Biochemist: A proline in a loop of our target, a DUF3168 domain-containing protein, sits against the framework of a nanobody binder.

The target sequence is: MIDVESQIYTPIAVALRETFPGIDVSGEYVKAPSAFPHVSIVEQDNYPTLEHLSTSDKEQFATLMYEVNVYSNKSTSKKSQCRNIMKVIDDLMYQRNFTRISLSPIPNLENASIYRLVARYRAETDGTNLYRR

The starting nanobody is: QVQLVESGGGLVQAGGSLRLSCAASGRTLSTVNVGWFRQAPGKEREFVAVVYSYDGDADYAHSVKGRFTISRDNAKNTVYLQMNSLKPEDTAVYYCAVLGPVDADDPYRYWGQGTQVTVSS

Modelled complex:
Amino acid sequence: MIDVESQIYTPIAVALRETFPGIDVSGEYVKAPSAFPHVSIVEQDNYPTLEHLSTSDKEQFATLMYEVNVYSNKSTSKKSQCRNIMKVIDDLMYQRNFTRISLSPIPNLENASIYRLVARYRAETDGTNLYRR
Amino acid sequence: QVQLVESGGGLVQAGGSLRLSCAASGRTLSTVNVGWFRQAPGKEREFVAVVYSYDGDADYAHSVKGRFTISRDNAKNTVYLQMNSLKPEDTAVYYCAVLGPVDADDPYRYWGQGTQVTVSS
Repeated sequence: MIDVESQIYTPIAVALRETFPGIDVSGEYVKAPSAFPHVSIVEQDNYPTLEHLSTSDKEQFATLMYEVNVYSNKSTSKKSQCRNIMKVIDDLMYQRNFTRISLSPIPNLENASIYRLVARYRAETDGTNLYRR
Repeated sequence: QVQLVESGGGLVQAGGSLRLSCAASGRTLSTVNVGWFRQAPGKEREFVAVVYSYDGDADYAHSVKGRFTISRDNAKNTVYLQMNSLKPEDTAVYYCAVLGPVDADDPYRYWGQGTQVTVSS
């Protein structure tokens, strides 16, 4: 069984903290972050891959899905800050054989000073390794 | 290989100013994040300031915000730290470092040898 915290979350969180001093990184979704910039890196689902599923192969492959949120409130550069952070995350996820499925800004209608980018990533696993589909 | 050399440290009275320089060879600094860190005796190395490569934006530790300014001179391949309104608490060895999305398996960044800043009361 792949240890997603040690193999996915922790290395990415460490790299972000080394690259962006003071960045706030969480393995759990935070509805209203109080420190910025903020990144959440959260596993969404872990399903058997239906294209490979059979009785003999049932537990060989699963789909791992991640949702990554990046928030910034930096007055004149919040969009640029979010994009620069997301570029680093995208490279780190690519190195771990994830494919980015989507990338979208999410408006914060309650607080326009906050800019939010959301990305979703997918990879397949055999319990030991990650594979790009 | 990248070599970073800090200079401009020295002894200064409280309220004074110093400008630190970080000159690089072996790498163009305009394409990487460059940070200043400091280490006082008996303490862990702490973040001071960073200038980012992608947009030239900067961030500062709370303790120095408003007093210190990081800047980059691409023509000289040099990053500066302008330190104003210095306090005795700013006394430390100051290091510059390349910070960036380098290999995630390399826990060491490129560091300079450091320059001493001493602020007397």

Numbering sequentially along each chain, without an antibody scheme, how do they meet?

Structural biologist: The structures and outcomes here are all computed, with no experimental check. That proline, target Pro21, lies against binder Phe47 in the framework, Val50 in CDR2 and Leu99 in CDR3. On either side, target Glu18 and Lys74 form salt bridges with the binder. Each variant is made from the best design so far, the parent.

Biochemist: How does mutating binder Arg109 to Trp affect recognition of the target?

Structural biologist: Predicted recognition suffers greatly. In the parent, this CDR3 arginine lies along target Glu18 and forms a salt bridge with it. The variant has no reliable placement on the target, plausibly because a neutral indole cannot replace that charge pairing.

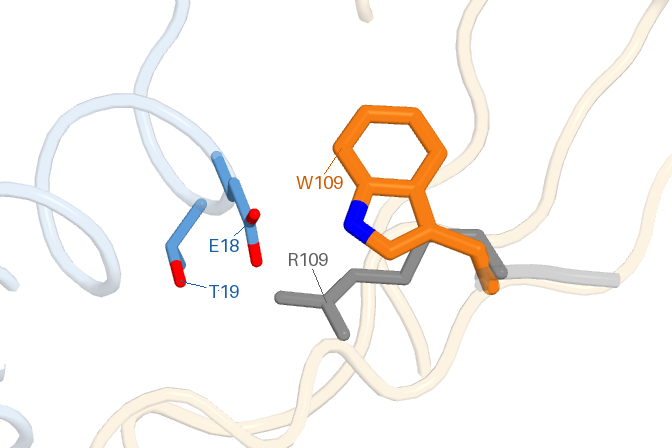
Arg109 to Trp, overlaid on the parent's pose, with the old side chain gray, the new one orange and target Glu18 and Thr19 blue. Dashes in these pictures mark polar contacts in a single prediction; only those that persist from model to model count as bonds in the text.

Biochemist: Is binding lost with Pro107 to Trp?

Structural biologist: No, it's predicted to be preserved. The CDR3 proline makes no lasting contact, whereas tryptophan rests against Val88 and Leu92 on a target helix. The added hydrophobic contact brings no clear gain, so the parent stays.

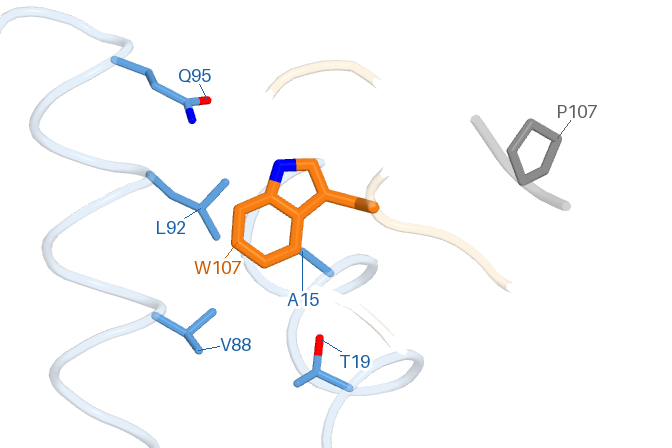
Pro107 to Trp near target Ala15, Val88 and Leu92, with the parent overlaid on the variant's pose.

Biochemist: How does Gly100 to Phe look for binding?

Structural biologist: Poor; modelled binding deteriorates. This CDR3 glycine only grazes target Thr19, and with phenylalanine the binder's position becomes uncertain. The ring may not fit, or the loop may need glycine's backbone freedom.

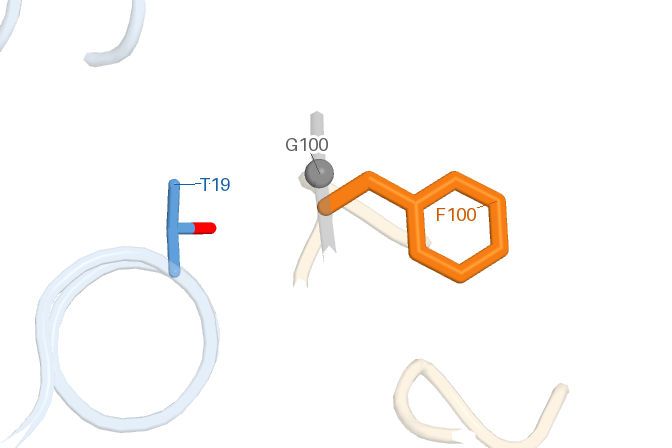
Gly100 to Phe beside target Thr19.

Biochemist: True or false: with Asp57 to Pro, the binder no longer binds as well as the parent.

Structural biologist: True, it's predicted to bind less well, with no dependable docking. Asp57 in CDR2 lies against target Lys74, pairs with its charge and hydrogen bonds to target Ser77. Proline can make neither polar interaction and may also distort the loop.

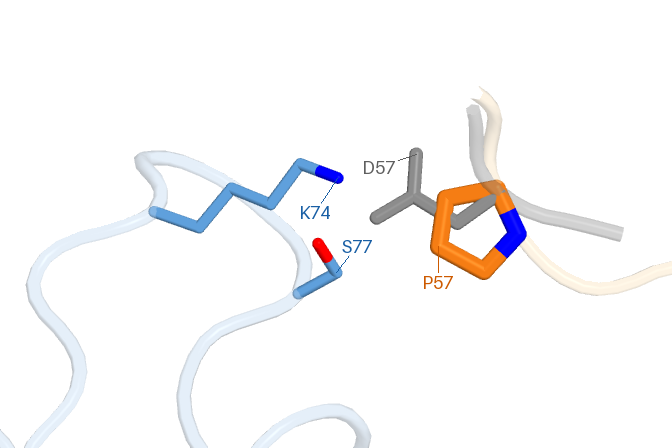
Asp57 to Pro, overlaid on the parent's pose, near target Lys74 and Ser77.

Biochemist: If we change Asp59 to Gln, do we lose affinity?

Structural biologist: Yes, predicted affinity falls sharply. Asp59 is the other CDR2 carboxylate paired with target Lys74, and the variant finds no convincing fit. Glutamine can hydrogen bond but is neutral and longer, which suggests that charge or reach matters here.

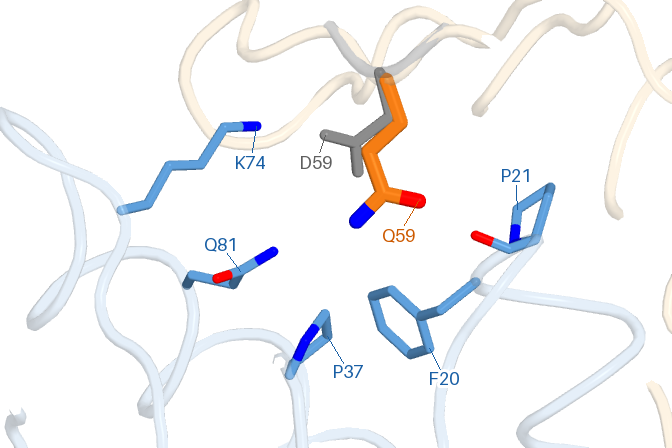
Asp59 to Gln, overlaid on the parent's pose, near target Phe20, Pro21 and Lys74.

Biochemist: Following Pro101 to Leu, how does the binder compare with the parent?

Structural biologist: It's predicted to bind better, and becomes the new parent. The CDR3 proline brushes target Thr19 and Val88, while leucine brushes only Val88. Those contacts don't explain the gain, though releasing proline's backbone constraint might help the loop settle.

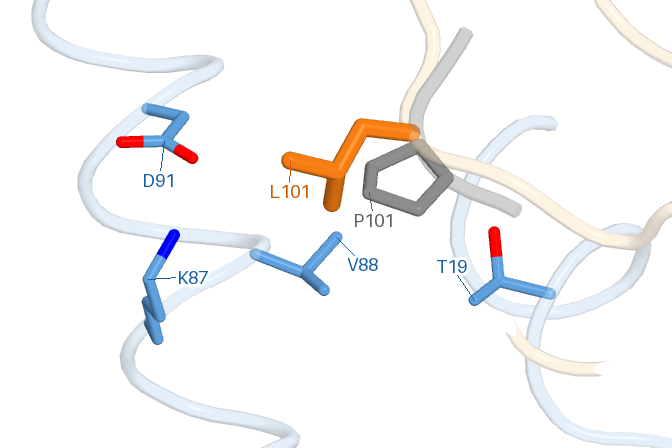
Pro101 to Leu near target Thr19, Lys87, Val88 and Asp91.

Biochemist: What does Tyr54 to Phe do to recognition?

Structural biologist: Computed recognition suffers badly. In the parent, this CDR2 tyrosine leans on Ser80, Gln81 and Asn84, a polar stretch of target helix. The variant cannot be placed with confidence. Only the hydroxyl is removed, so it probably helps the ring suit that polar surface.

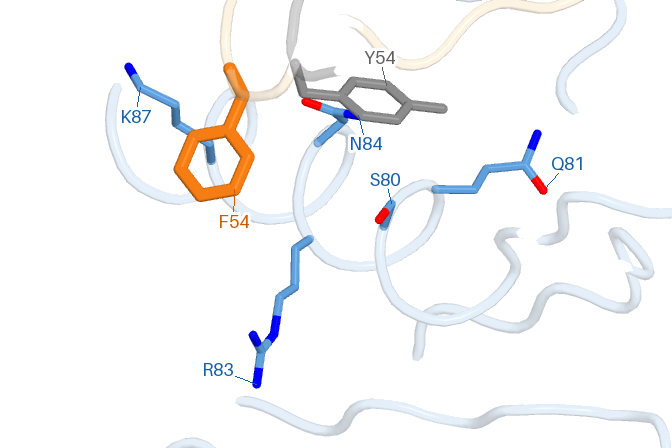
Tyr54 to Phe near target Ser80, Gln81 and Asn84.

Biochemist: Is binding lost with Leu99 to Asn?

Structural biologist: Yes, predicted binding declines steeply. Binder Leu99 nestles against target Thr19 and Pro21, and asparagine leaves no well-defined complex. A polar amide is probably a poor partner for the threonine methyl and the proline ring.

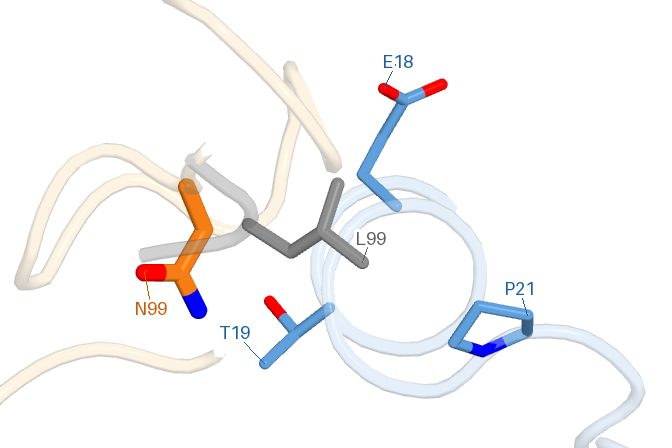
Leu99 to Asn, overlaid on the parent's pose, near target Glu18, Thr19 and Pro21.

Biochemist: How do Asp55 to Glu, Gly56 to Ser and Pro107 to Ile look together?

Structural biologist: Promising: modelled binding improves, and all three pass into the parent. In CDR2, Asp55 only skims target Ser77 and Ser80, whereas the longer glutamate hydrogen bonds to Ser80. Position 56 has no consistent contact before or after. In CDR3, isoleucine gains a nonpolar contact with target Ala15 that proline lacks. Either new contact could help, but no single mutation can take the credit.

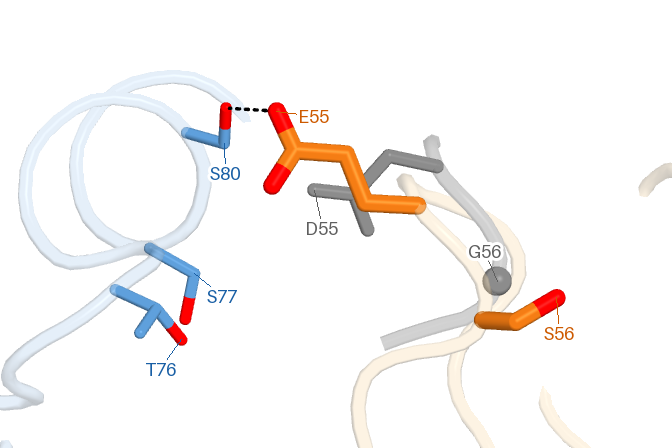
Asp55 to Glu and Gly56 to Ser near target Thr76, Ser77 and Ser80.

Biochemist: True or false: Arg109 to Trp weakens binding in this parent.

Structural biologist: True, it's predicted to bind far less well. Here the arginine hydrogen bonds to the backbone of target Arg17 and Glu18, besides lying along Glu18 and pairing with its charge. Tryptophan again gives no trustworthy placement, presumably because it cannot reproduce that network.

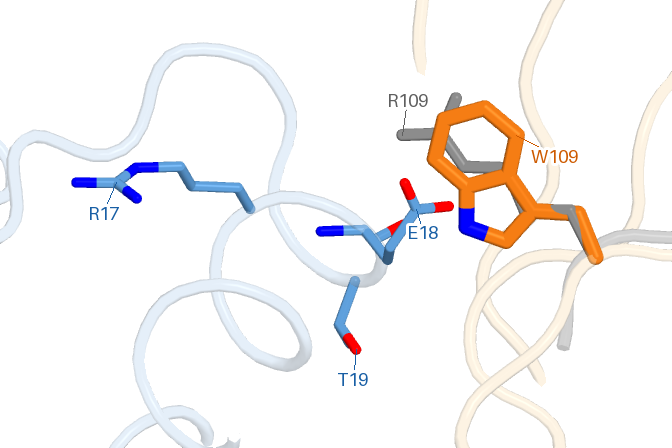
Arg109 to Trp, overlaid on the parent's pose, near target Arg17, Glu18 and Thr19.

Biochemist: If we change Tyr52 to Phe, do we lose affinity?

Structural biologist: Yes, expected affinity falls a long way. Either ring at this CDR2 position sits against target Phe20, so the contacts don't account for the loss. The hydroxyl appears to matter, although it has no evident target partner.

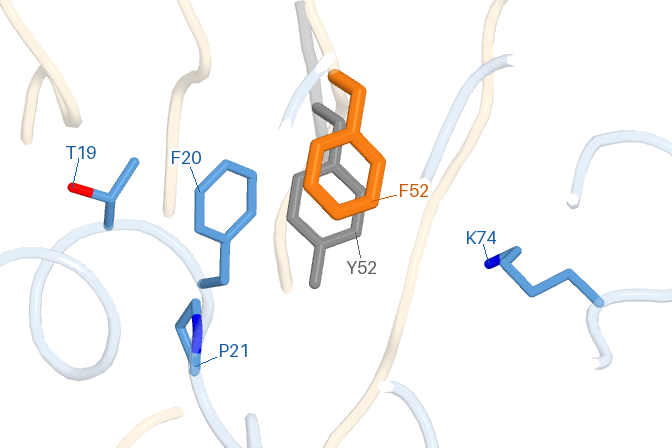
Tyr52 to Phe near target Thr19, Phe20, Pro21 and Lys74.

Biochemist: Following Tyr52 to Asn, Asp57 to Asn and Ala58 to Ile, how does the binder compare with the parent?

Structural biologist: It's predicted to bind far worse, with no settled orientation. In the parent's CDR2, Tyr52 meets target Phe20, Asp57 engages target Lys74 and Ser77, and the backbone of Ala58 hydrogen bonds to that same lysine. Losing the ring or the charge could hurt, as could the added bulk at 58, but their effects can't be separated.

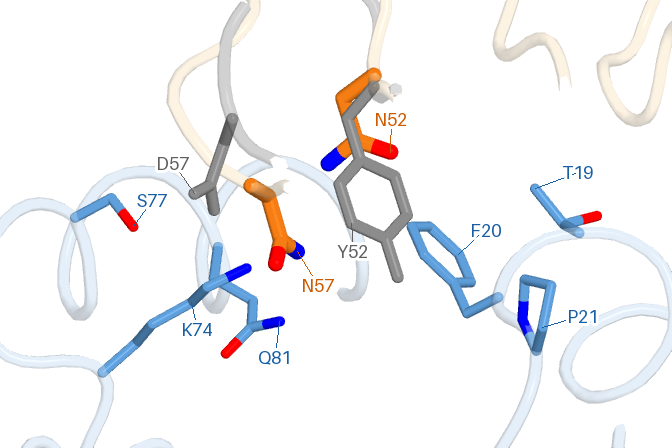
Asp57 to Asn and Tyr52 to Asn, overlaid on the parent's pose, near target Phe20, Lys74 and Ser77.

Biochemist: How does Gly100 to Phe affect recognition in the current parent?

Structural biologist: Predicted recognition suffers severely. The glycine now lightly touches target Glu18 and Thr19, and phenylalanine again leaves the docking unresolved. A loss in both backgrounds suggests that this position needs to stay small or flexible.

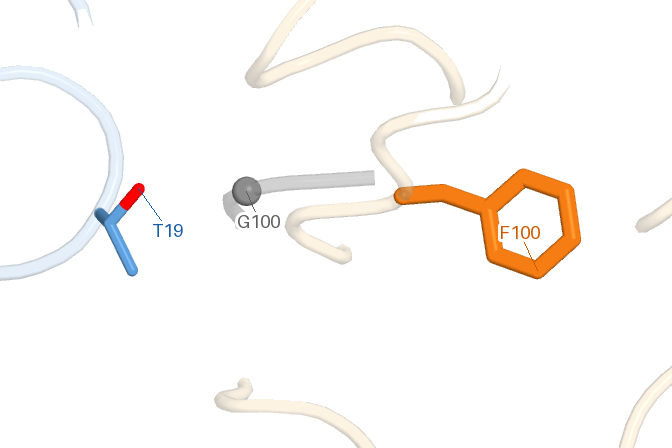
Gly100 to Phe, overlaid on the parent's pose, beside target Thr19.

Biochemist: Is binding lost with Asn33 to Tyr?

Structural biologist: Yes, computed binding declines heavily. Asn33 in CDR1 hydrogen bonds to the backbone of target Thr19, while the variant has no clear binding geometry. Tyrosine is probably too long and bulky to stand in for the short amide.

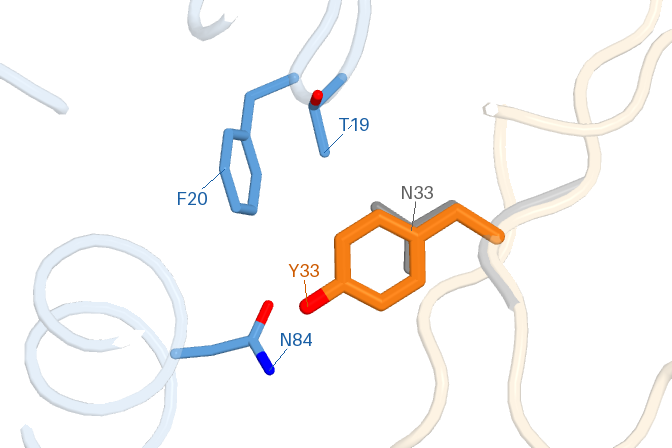
Asn33 to Tyr, overlaid on the parent's pose, near target Thr19, Phe20 and Asn84.

Biochemist: How does Ala58 to Thr look for binding?

Structural biologist: Promising: predicted binding improves, and the mutation is kept. Both residues hydrogen bond to target Lys74 through their backbone, so the contacts offer no explanation. Threonine favors extended backbone conformations and might steady this end of CDR2.

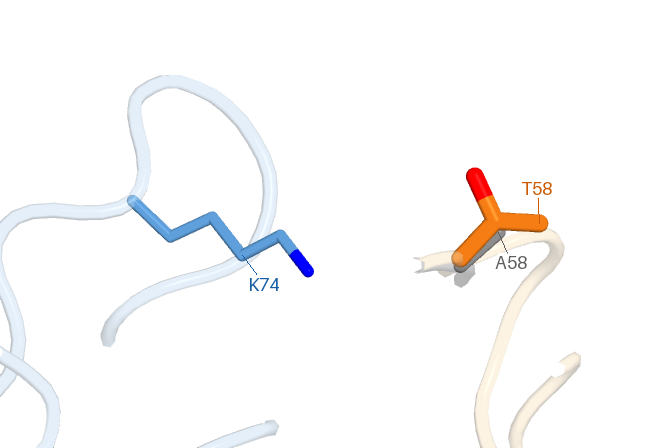
Ala58 to Thr beside target Lys74.

Biochemist: Which design comes out best overall?

Structural biologist: The one combining Asp55 to Glu, Gly56 to Ser, Ala58 to Thr, Pro101 to Leu and Pro107 to Ile. It's predicted to bind far better than the starting nanobody, though confidence in its interface is only moderate.

Its sequence is: QVQLVESGGGLVQAGGSLRLSCAASGRTLSTVNVGWFRQAPGKEREFVAVVYSYESDTDYAHSVKGRFTISRDNAKNTVYLQMNSLKPEDTAVYYCAVLGLVDADDIYRYWGQGTQVTVSS

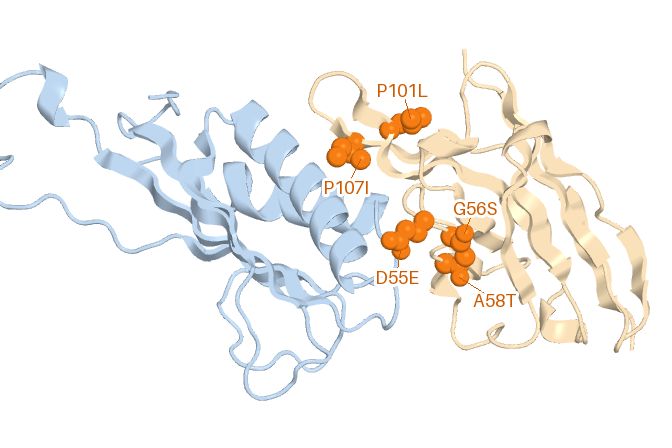
The whole final complex, with the target pale blue, the binder pale orange and the side chains that differ from the start as orange spheres.

Biochemist: So what does this target want from a binder?

Structural biologist: The predictions favor complementary charges around a nonpolar center. Binder Arg109 pairs with target Glu18, and binder Asp57 and Asp59 with target Lys74. Between them, target Pro21 is covered by the binder's hydrophobic Leu99, along with Phe47 and Val50, which no variant tests. The favored binder also keeps a short amide at 33 for the target's Thr19 backbone, glycine at 100, and tyrosines at 52 and 54, facing target Phe20 and the polar helix surface respectively.

The modelled gains come at the margins, from leucine at 101, threonine at 58, and the combination of Glu55, Ser56 and Ile107, with the isoleucine ending up against target Ala15 and Leu92. The predictions argue against neutralizing the salt bridges, removing either tyrosine hydroxyl, making position 99 polar, or putting large rings at 33 or 100.